Client: My target is a bacterial polymer-forming cytoskeletal protein: MKSEETIVIDPVGMNIVNRIAPGTKSTGTLECSGGLLVQGHFEGTLVVTDGPLVLMQGGSISGDFDCKQDAYLFGTIAPKPGGEQSQLTVGGAAFMADTLEAKADITAGVFKTYEGAQVDGRIRTGRKEPPKLA

The starting design is a 73-residue minibinder: GYKYKSNGLEFEIFVEGDRLKAIVNYPDGKKTTLYIEADEISGKINNLTSKHLNMLFKIYDELYKKGLVKKVN

Predicted starting complex, target first:
């Protein structure tokens, strides 16, 4: 059995220039140019361009999220306040780390899922088509 | 149903109309249920790796190719 690949977060190399620090709670609409590191809590609508979304262990998000590149998911994705599933769209790869706890529907080009990850919801491969009948 | 083992998990697969139902048997005796469609896996997707998810989509693809599961509307 192959060893699991290690996820390495390199803020400079990954253009992570936006941060929701530990202890911060924010609600509303956030549009980031450059990557976003979430160590606190965000609820609402989020668009991240030109860098990844990195949800750290201990951080949490809920709402509707559009990450144009990769997403690294270590923390918690909670349902919306009304009980609806949070919606995360990832243009690149969604790394669902071993610490992830999510109640969400996640759409991504590629899923890299690690043993330990917990997702209650839907994962969708947004570009995959069924094979054609021969 | 179809039975598969991968990385300590056992999967029992059933065809349910236009989708598959997978019962995942964990080593501690717990079970979860997943549903697989052409581009989607839903349910409690716990402690599964990319290898497991790819296997489930591949099983769907093989059964679809054989005409044993059909996309509707």
């Amino acid at each position: 059995m192959k060893s699991e690949e290690t996820i390495v977060i390199d803020p400079v190399g990954m253009n992570i220039v936006n941060r929701i620090a530990p202890g911060t709670k924010s609600t509303g609409t956030l549009e980031c140019s450059g990557g976003l590191l979430v160590q606190g809590h965000f609820e609402g609508t989020l668009v991240v361009t030109d860098g990844p979304l990195v949800l750290m262990q201990g951080g949490s998000i809920s709402g509707d999220f559009d990450c144009k590149q990769d997403a690294y998911l270590f923390g918690t994705i909670a349902p919306k306040p009304g009980g609806e599933q949070s919606q995360l769209t990832v243009g690149g790869a969604a790394f669902m780390a071993d610490t992830l706890e999510a109640k969400a529907d996640i759409t991504a080009g590629v899923f890299k899922t690690y043993e330990g990850a917990q997702v209650d919801g839907r994962i969708r491969t947004g570009r995959k088509e069924p094979p054609k009948l021969a | 149903g179809y039975k598969y083992k991968s990385n300590g998990l056992e999967f029992e697969i059933f065809v349910e109309g236009d989708r598959l139902k997978a019962i995942v048997n964990y080593p501690d005796g717990k079970k979860t249920t997943l549903y697989i469609e052409a581009d989607e896996i839903s349910g409690k997707i716990n402690n599964l790796t990319s290898k497991h998810l790819n296997m489930l989509f591949k099983i769907y693809d093989e059964l679809y190719k054989k005409g044993l599961v059909k996309k509707v509307n």

Where does it sit?

Consultant: Along the strands and loops from target F111 to L133. Binding effects and structures here are all computed predictions, not measurements.

Client: Replacements always refer to the binder. What about D39->N/I41->D? D39 pairs backbones with target T125, and I41 with target I123, which its side chain also touches.

Consultant: The predicted effect is strongly negative, and no reliable binding arrangement emerges. A charge against hydrophobic I123 is a plausible cause, though either replacement could contribute.

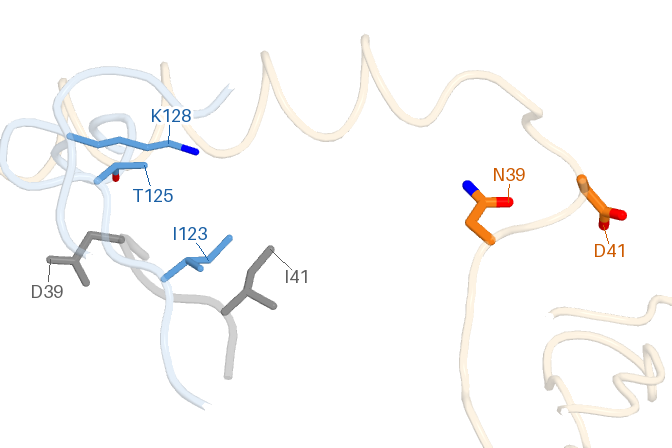
D39->N/I41->D overlaid on the parent's pose near target I123, T125 and K128, with old side chains gray, new ones orange and target residues blue. These views use one predicted model apiece and draw its polar contacts as dashes; the text follows the consensus of the predictions, so the two can differ.

Client: And N47->R/S50->E? Loop residue N47 hydrogen-bonds to the target backbone at G116 and A117, and helix residue S50 at F111 and T113.

Consultant: Strongly negative, by prediction. R47 and E50 form salt bridges with target E115 and K112, but those hydrogen bonds disappear. Surface charge pairs probably cannot replace a close backbone fit.

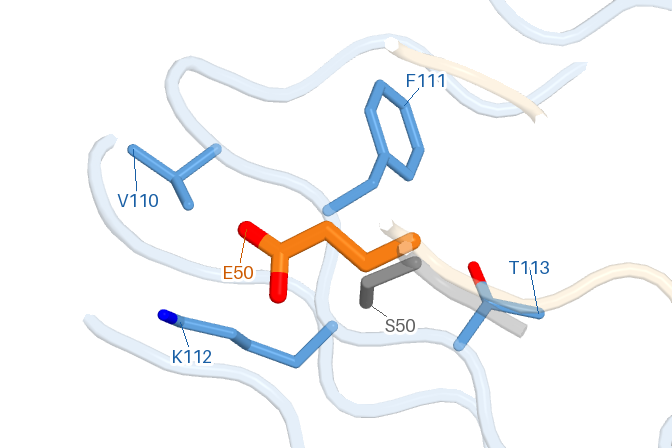
S50->E beside target V110 through T113.

Client: K44->F/T49->Y? Strand residue K44 forms a salt bridge with target D120, while loop residue T49 rests against target E115.

Consultant: The mutant cannot be placed confidently, and the predicted effect is very negative. Losing the charge pair may matter, as may fitting in two rings.

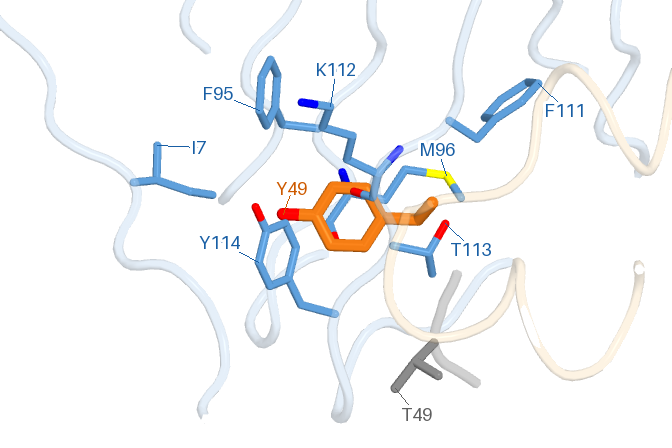
T49->Y overlaid on the parent's pose near target M96, F111, T113 and Y114.

Client: E40->M/S50->I? Strand residue E40 makes salt bridges with target R122 and R124, and S50 bonds to the target backbone.

Consultant: A large negative effect is predicted, with no dependable pose. Neither new side chain can make those polar interactions, which may explain it.

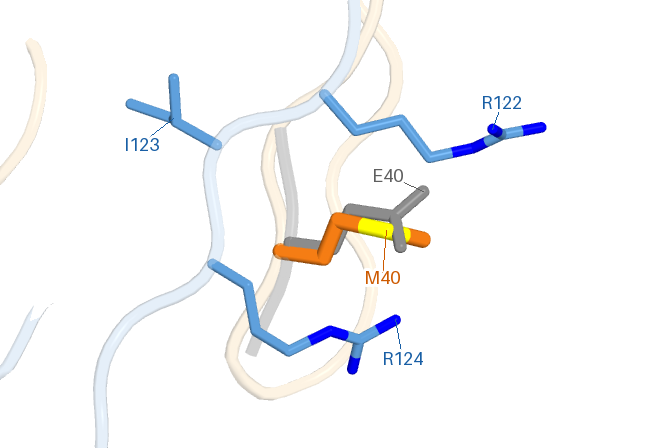
E40->M beside target R122, I123 and R124.

Client: In the helix, L53 touches target T113 and I123, and F57 touches T125. What does L53->A/F57->H do?

Consultant: Its predicted effect is strongly negative. A53 contacts target F111, and H57 hydrogen-bonds to T125, but binder I41 loses its packing against I123. The larger hydrophobic side chains probably seat the helix better.

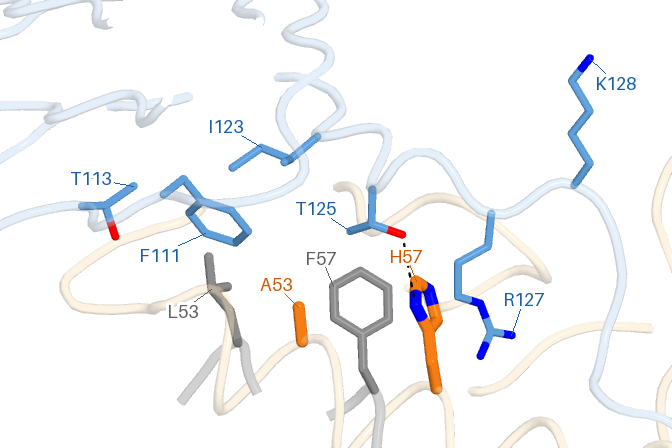
L53->A/F57->H near target F111, T113, I123 and T125.

Client: T49->M/K51->H? T49 touches target E115; helix residue K51 has no consistent partner.

Consultant: The prediction is essentially neutral, so the parent stays. M49 still touches E115 and adds a backbone hydrogen bond to target T113, while H51 finds no steady contact. Both positions appear to have some latitude.

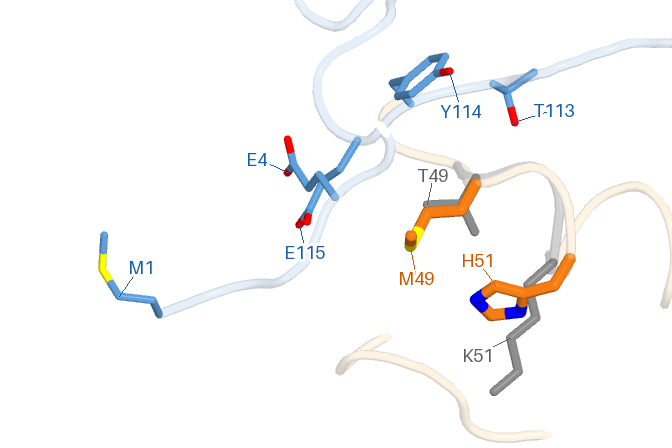
T49->M/K51->H with target T113, Y114 and E115.

Client: E40->Y/S50->V? These positions meet the target's R122 and R124, and its backbone at F111 and T113.

Consultant: The predicted effect is sharply negative, leaving the placement uncertain. Valine lacks serine's hydroxyl and may crowd the backbone, although tyrosine's share cannot be separated.

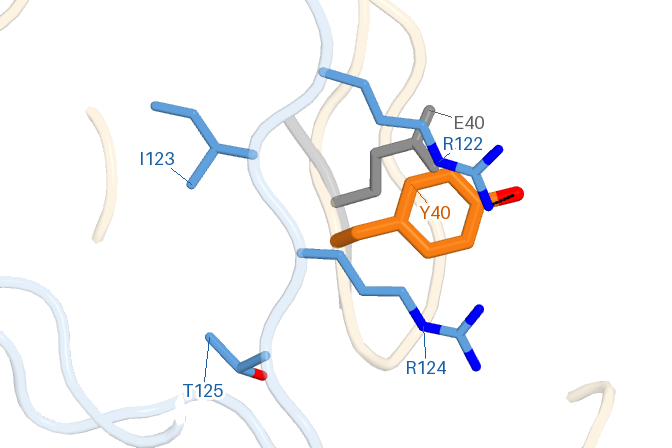
E40->Y beside target R122 through T125.

Client: A38->L/K65->E? Loop residue A38 touches target P130, and helix residue K65 only grazes L133 and A134.

Consultant: The predicted effect is positive, and this mutant becomes the parent. L38 lies against target E129 and P130 and makes a backbone hydrogen bond to R127. Neighboring binder D39 gains contacts with T125, G126 and R127, while E65 has no lasting partner. Leucine may settle this target loop, but the replacements share the credit.

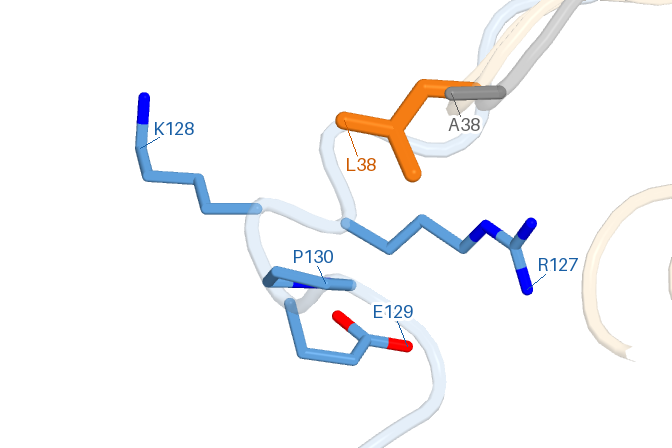
A38->L beside target R127 through P130.

Client: N47->I/S50->F? Both original residues hydrogen-bond to the target backbone, between F111 and A117.

Consultant: That gives a strongly negative prediction. I47 touches target E115, and F50 meets F111 while keeping a backbone bond to T113. However, binder K44 loses its salt bridge and N46 its bond to V119, suggesting that the bulkier residues disturb the adjacent strand.

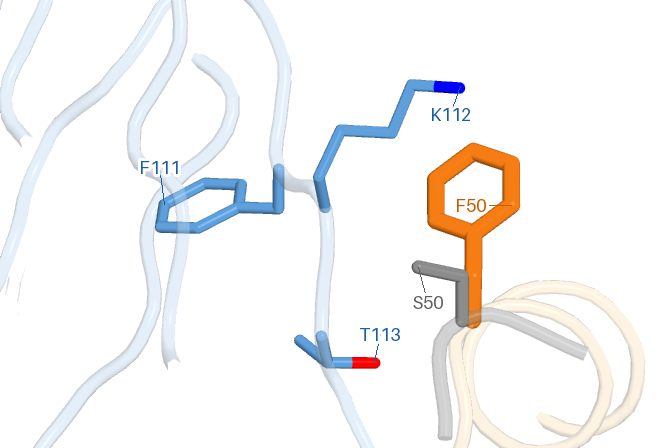
S50->F beside target F111, K112 and T113.

Client: N46->G/Y64->F? Strand residue N46 touches target Q118 and bonds to the V119 backbone; helix residue Y64 rests on P130.

Consultant: Here the predicted effect is negative. F64 keeps the proline contact, whereas G46 hardly reaches target A117 and Q118, and binder K44's salt bridge goes. Glycine may loosen the strand as well as removing a hydrogen bond.

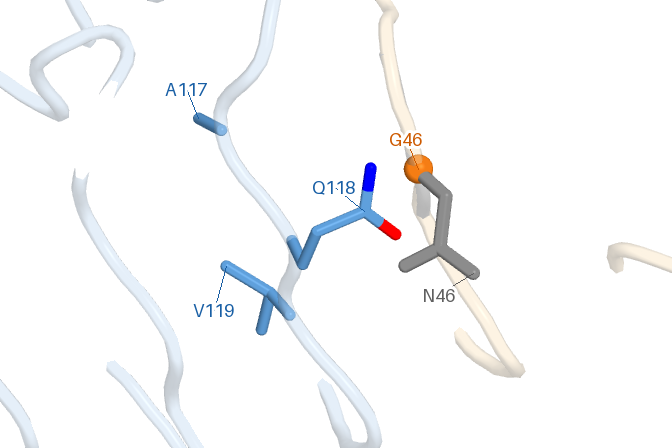
N46->G beside target A117, Q118 and V119.

Client: D39->N/S42->T? D39 now bonds to target T125 and touches G126 and R127. Strand residue S42 contacts R122.

Consultant: It comes out negative in the prediction. T42 retains its contact, but N39 keeps only the backbone pairing with T125. Aspartate's charge may suit this arginine-rich stretch of the target better than a neutral amide.

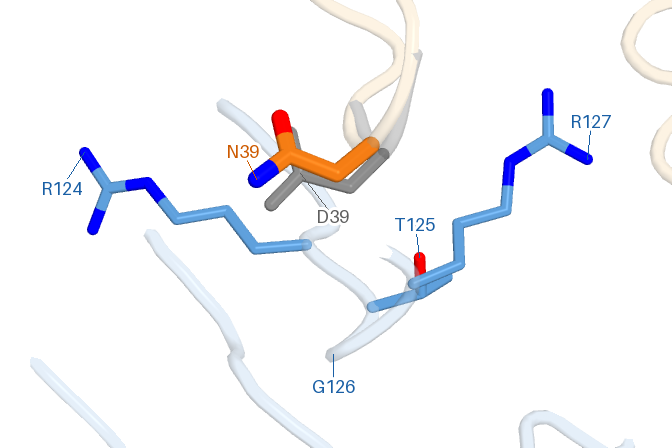
D39->N beside target R124 through R127.

Client: G43->S/D61->H? G43, between two strands, pairs backbones with target G121. Helix residue D61 forms a salt bridge with R127 and touches P131.

Consultant: The predicted effect is heavily negative, with no convincing complex. Serine might not fit where glycine does, and histidine gives up the negative charge; either could be responsible.

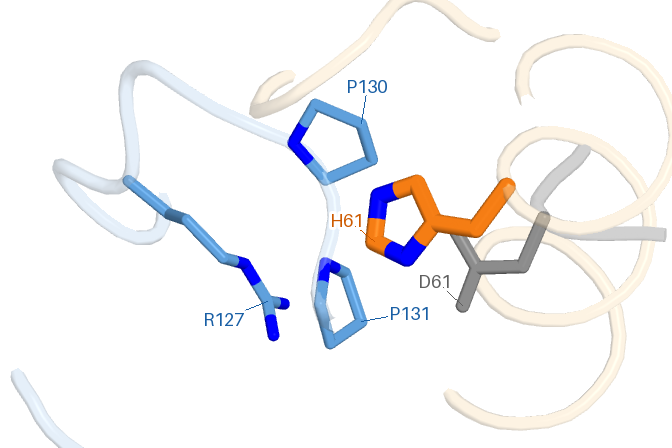
D61->H near target R127, P130 and P131.

Client: L38->S/E65->K? L38 contacts target R127, E129 and P130, while E65 has no regular partner.

Consultant: The prediction shows a large negative effect. S38 only brushes target K128 and P130, K65 scarcely reaches L133, and binder D39 loses some contacts. Since lysine merely restores the starting residue, this suggests that position 38 benefits from nonpolar bulk.

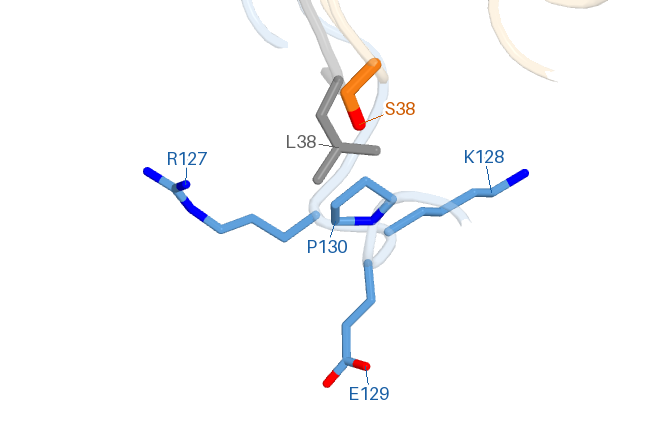
L38->S beside target R127 through P130.

Client: E40->S/T49->Q? E40 pairs with the charges of target R122 and R124, and T49 lies against E115.

Consultant: A positive effect is predicted, making this the new parent. S40 touches both arginines and hydrogen-bonds to R122, while Q49 keeps the E115 contact. Binder E37 and D39 now form salt bridges with R122 and R124, respectively. Perhaps the smaller serine lets neighboring acids reach them, though glutamine may also contribute.

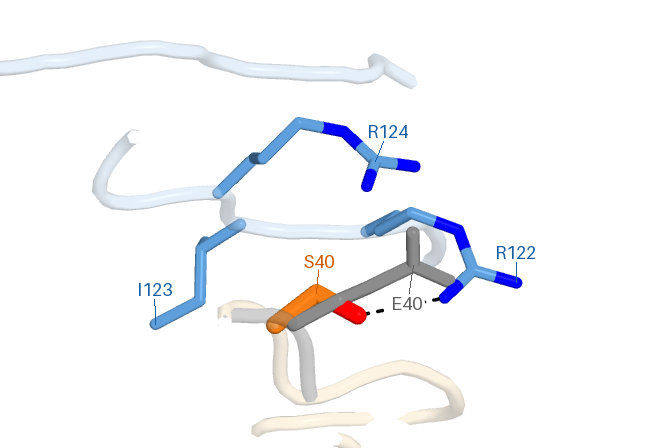
E40->S beside target R122, I123 and R124.

Client: K44->F/L48->M? K44 pairs with target D120, and loop residue L48 only skims T113, Y114 and E115.

Consultant: The predicted effect is strongly negative, and no trustworthy pose results. Both mutants containing F44 behave this way, which points toward the lost lysine without isolating it.

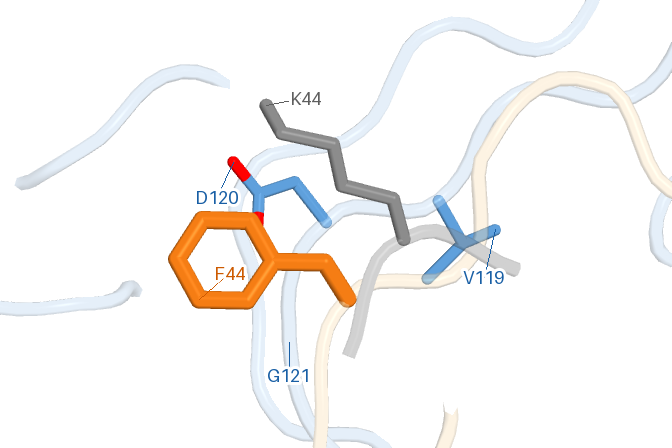
K44->F overlaid on the parent's pose near target V119, D120 and G121.

Client: D39->Y/S50->W? D39 engages target R124, T125 and R127, and S50 bonds to the T113 backbone.

Consultant: The prediction is very negative, with the pose unresolved. Large rings probably fit poorly where short polar residues supplied a salt bridge and close hydrogen bonds.

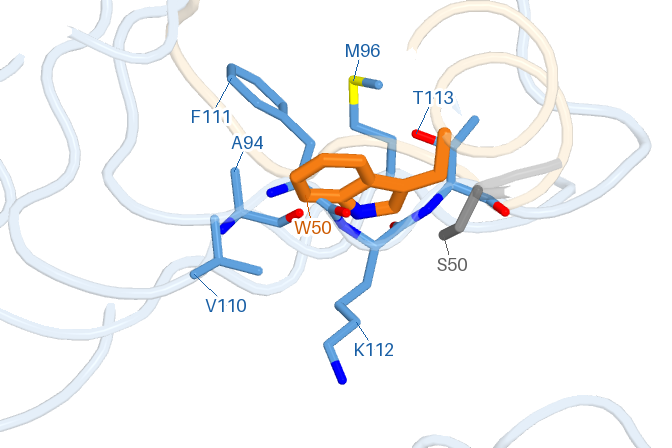
S50->W overlaid on the parent's pose near target M96, F111, K112 and T113.

Client: Which design is best overall?

Consultant: The one carrying A38->L/E40->S/T49->Q/K65->E. It is predicted to be far better than the start, with a confidently modelled interface: GYKYKSNGLEFEIFVEGDRLKAIVNYPDGKKTTLYIELDSISGKINNLQSKHLNMLFKIYDELYEKGLVKKVN

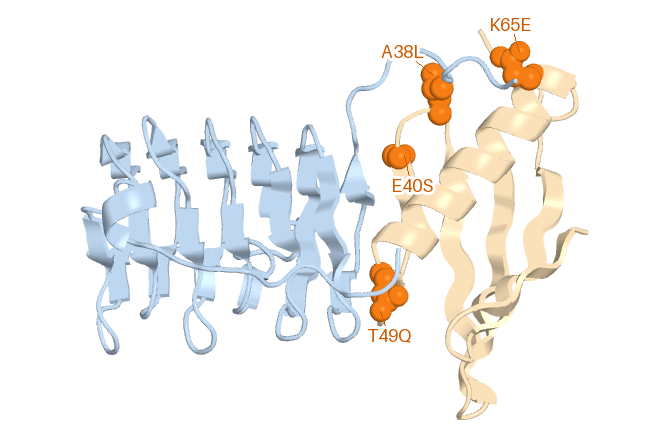
The final complex, with the target pale blue, the binder pale orange and side chains that differ from the start as orange spheres.

Client: So what does this target want from a binder?

Consultant: The predictions favor backbone pairing from binder positions 39, 41, 43, 45 and 47 to target T125, I123, G121, V119 and A117. Hydrophobic binder residues I41, I45 and L53 cover target I123, with F57 against T125 and L38 against the P130 loop.

They also favor complementary charges: binder acids at 37, 39 and 61 facing target R122, R124 and R127, and lysine at 44 facing D120. Small or polar residues suit the close approaches, namely binder S40, G43, N46, N47 and S50, while position 49 accepts threonine, methionine or glutamine.

They argue against enlarging S50, charging I41, neutralizing D39, putting a ring at 44, or trimming hydrophobic side chains at 38, 53 and 57. Because the replacements came in pairs, each single-position preference remains an inference.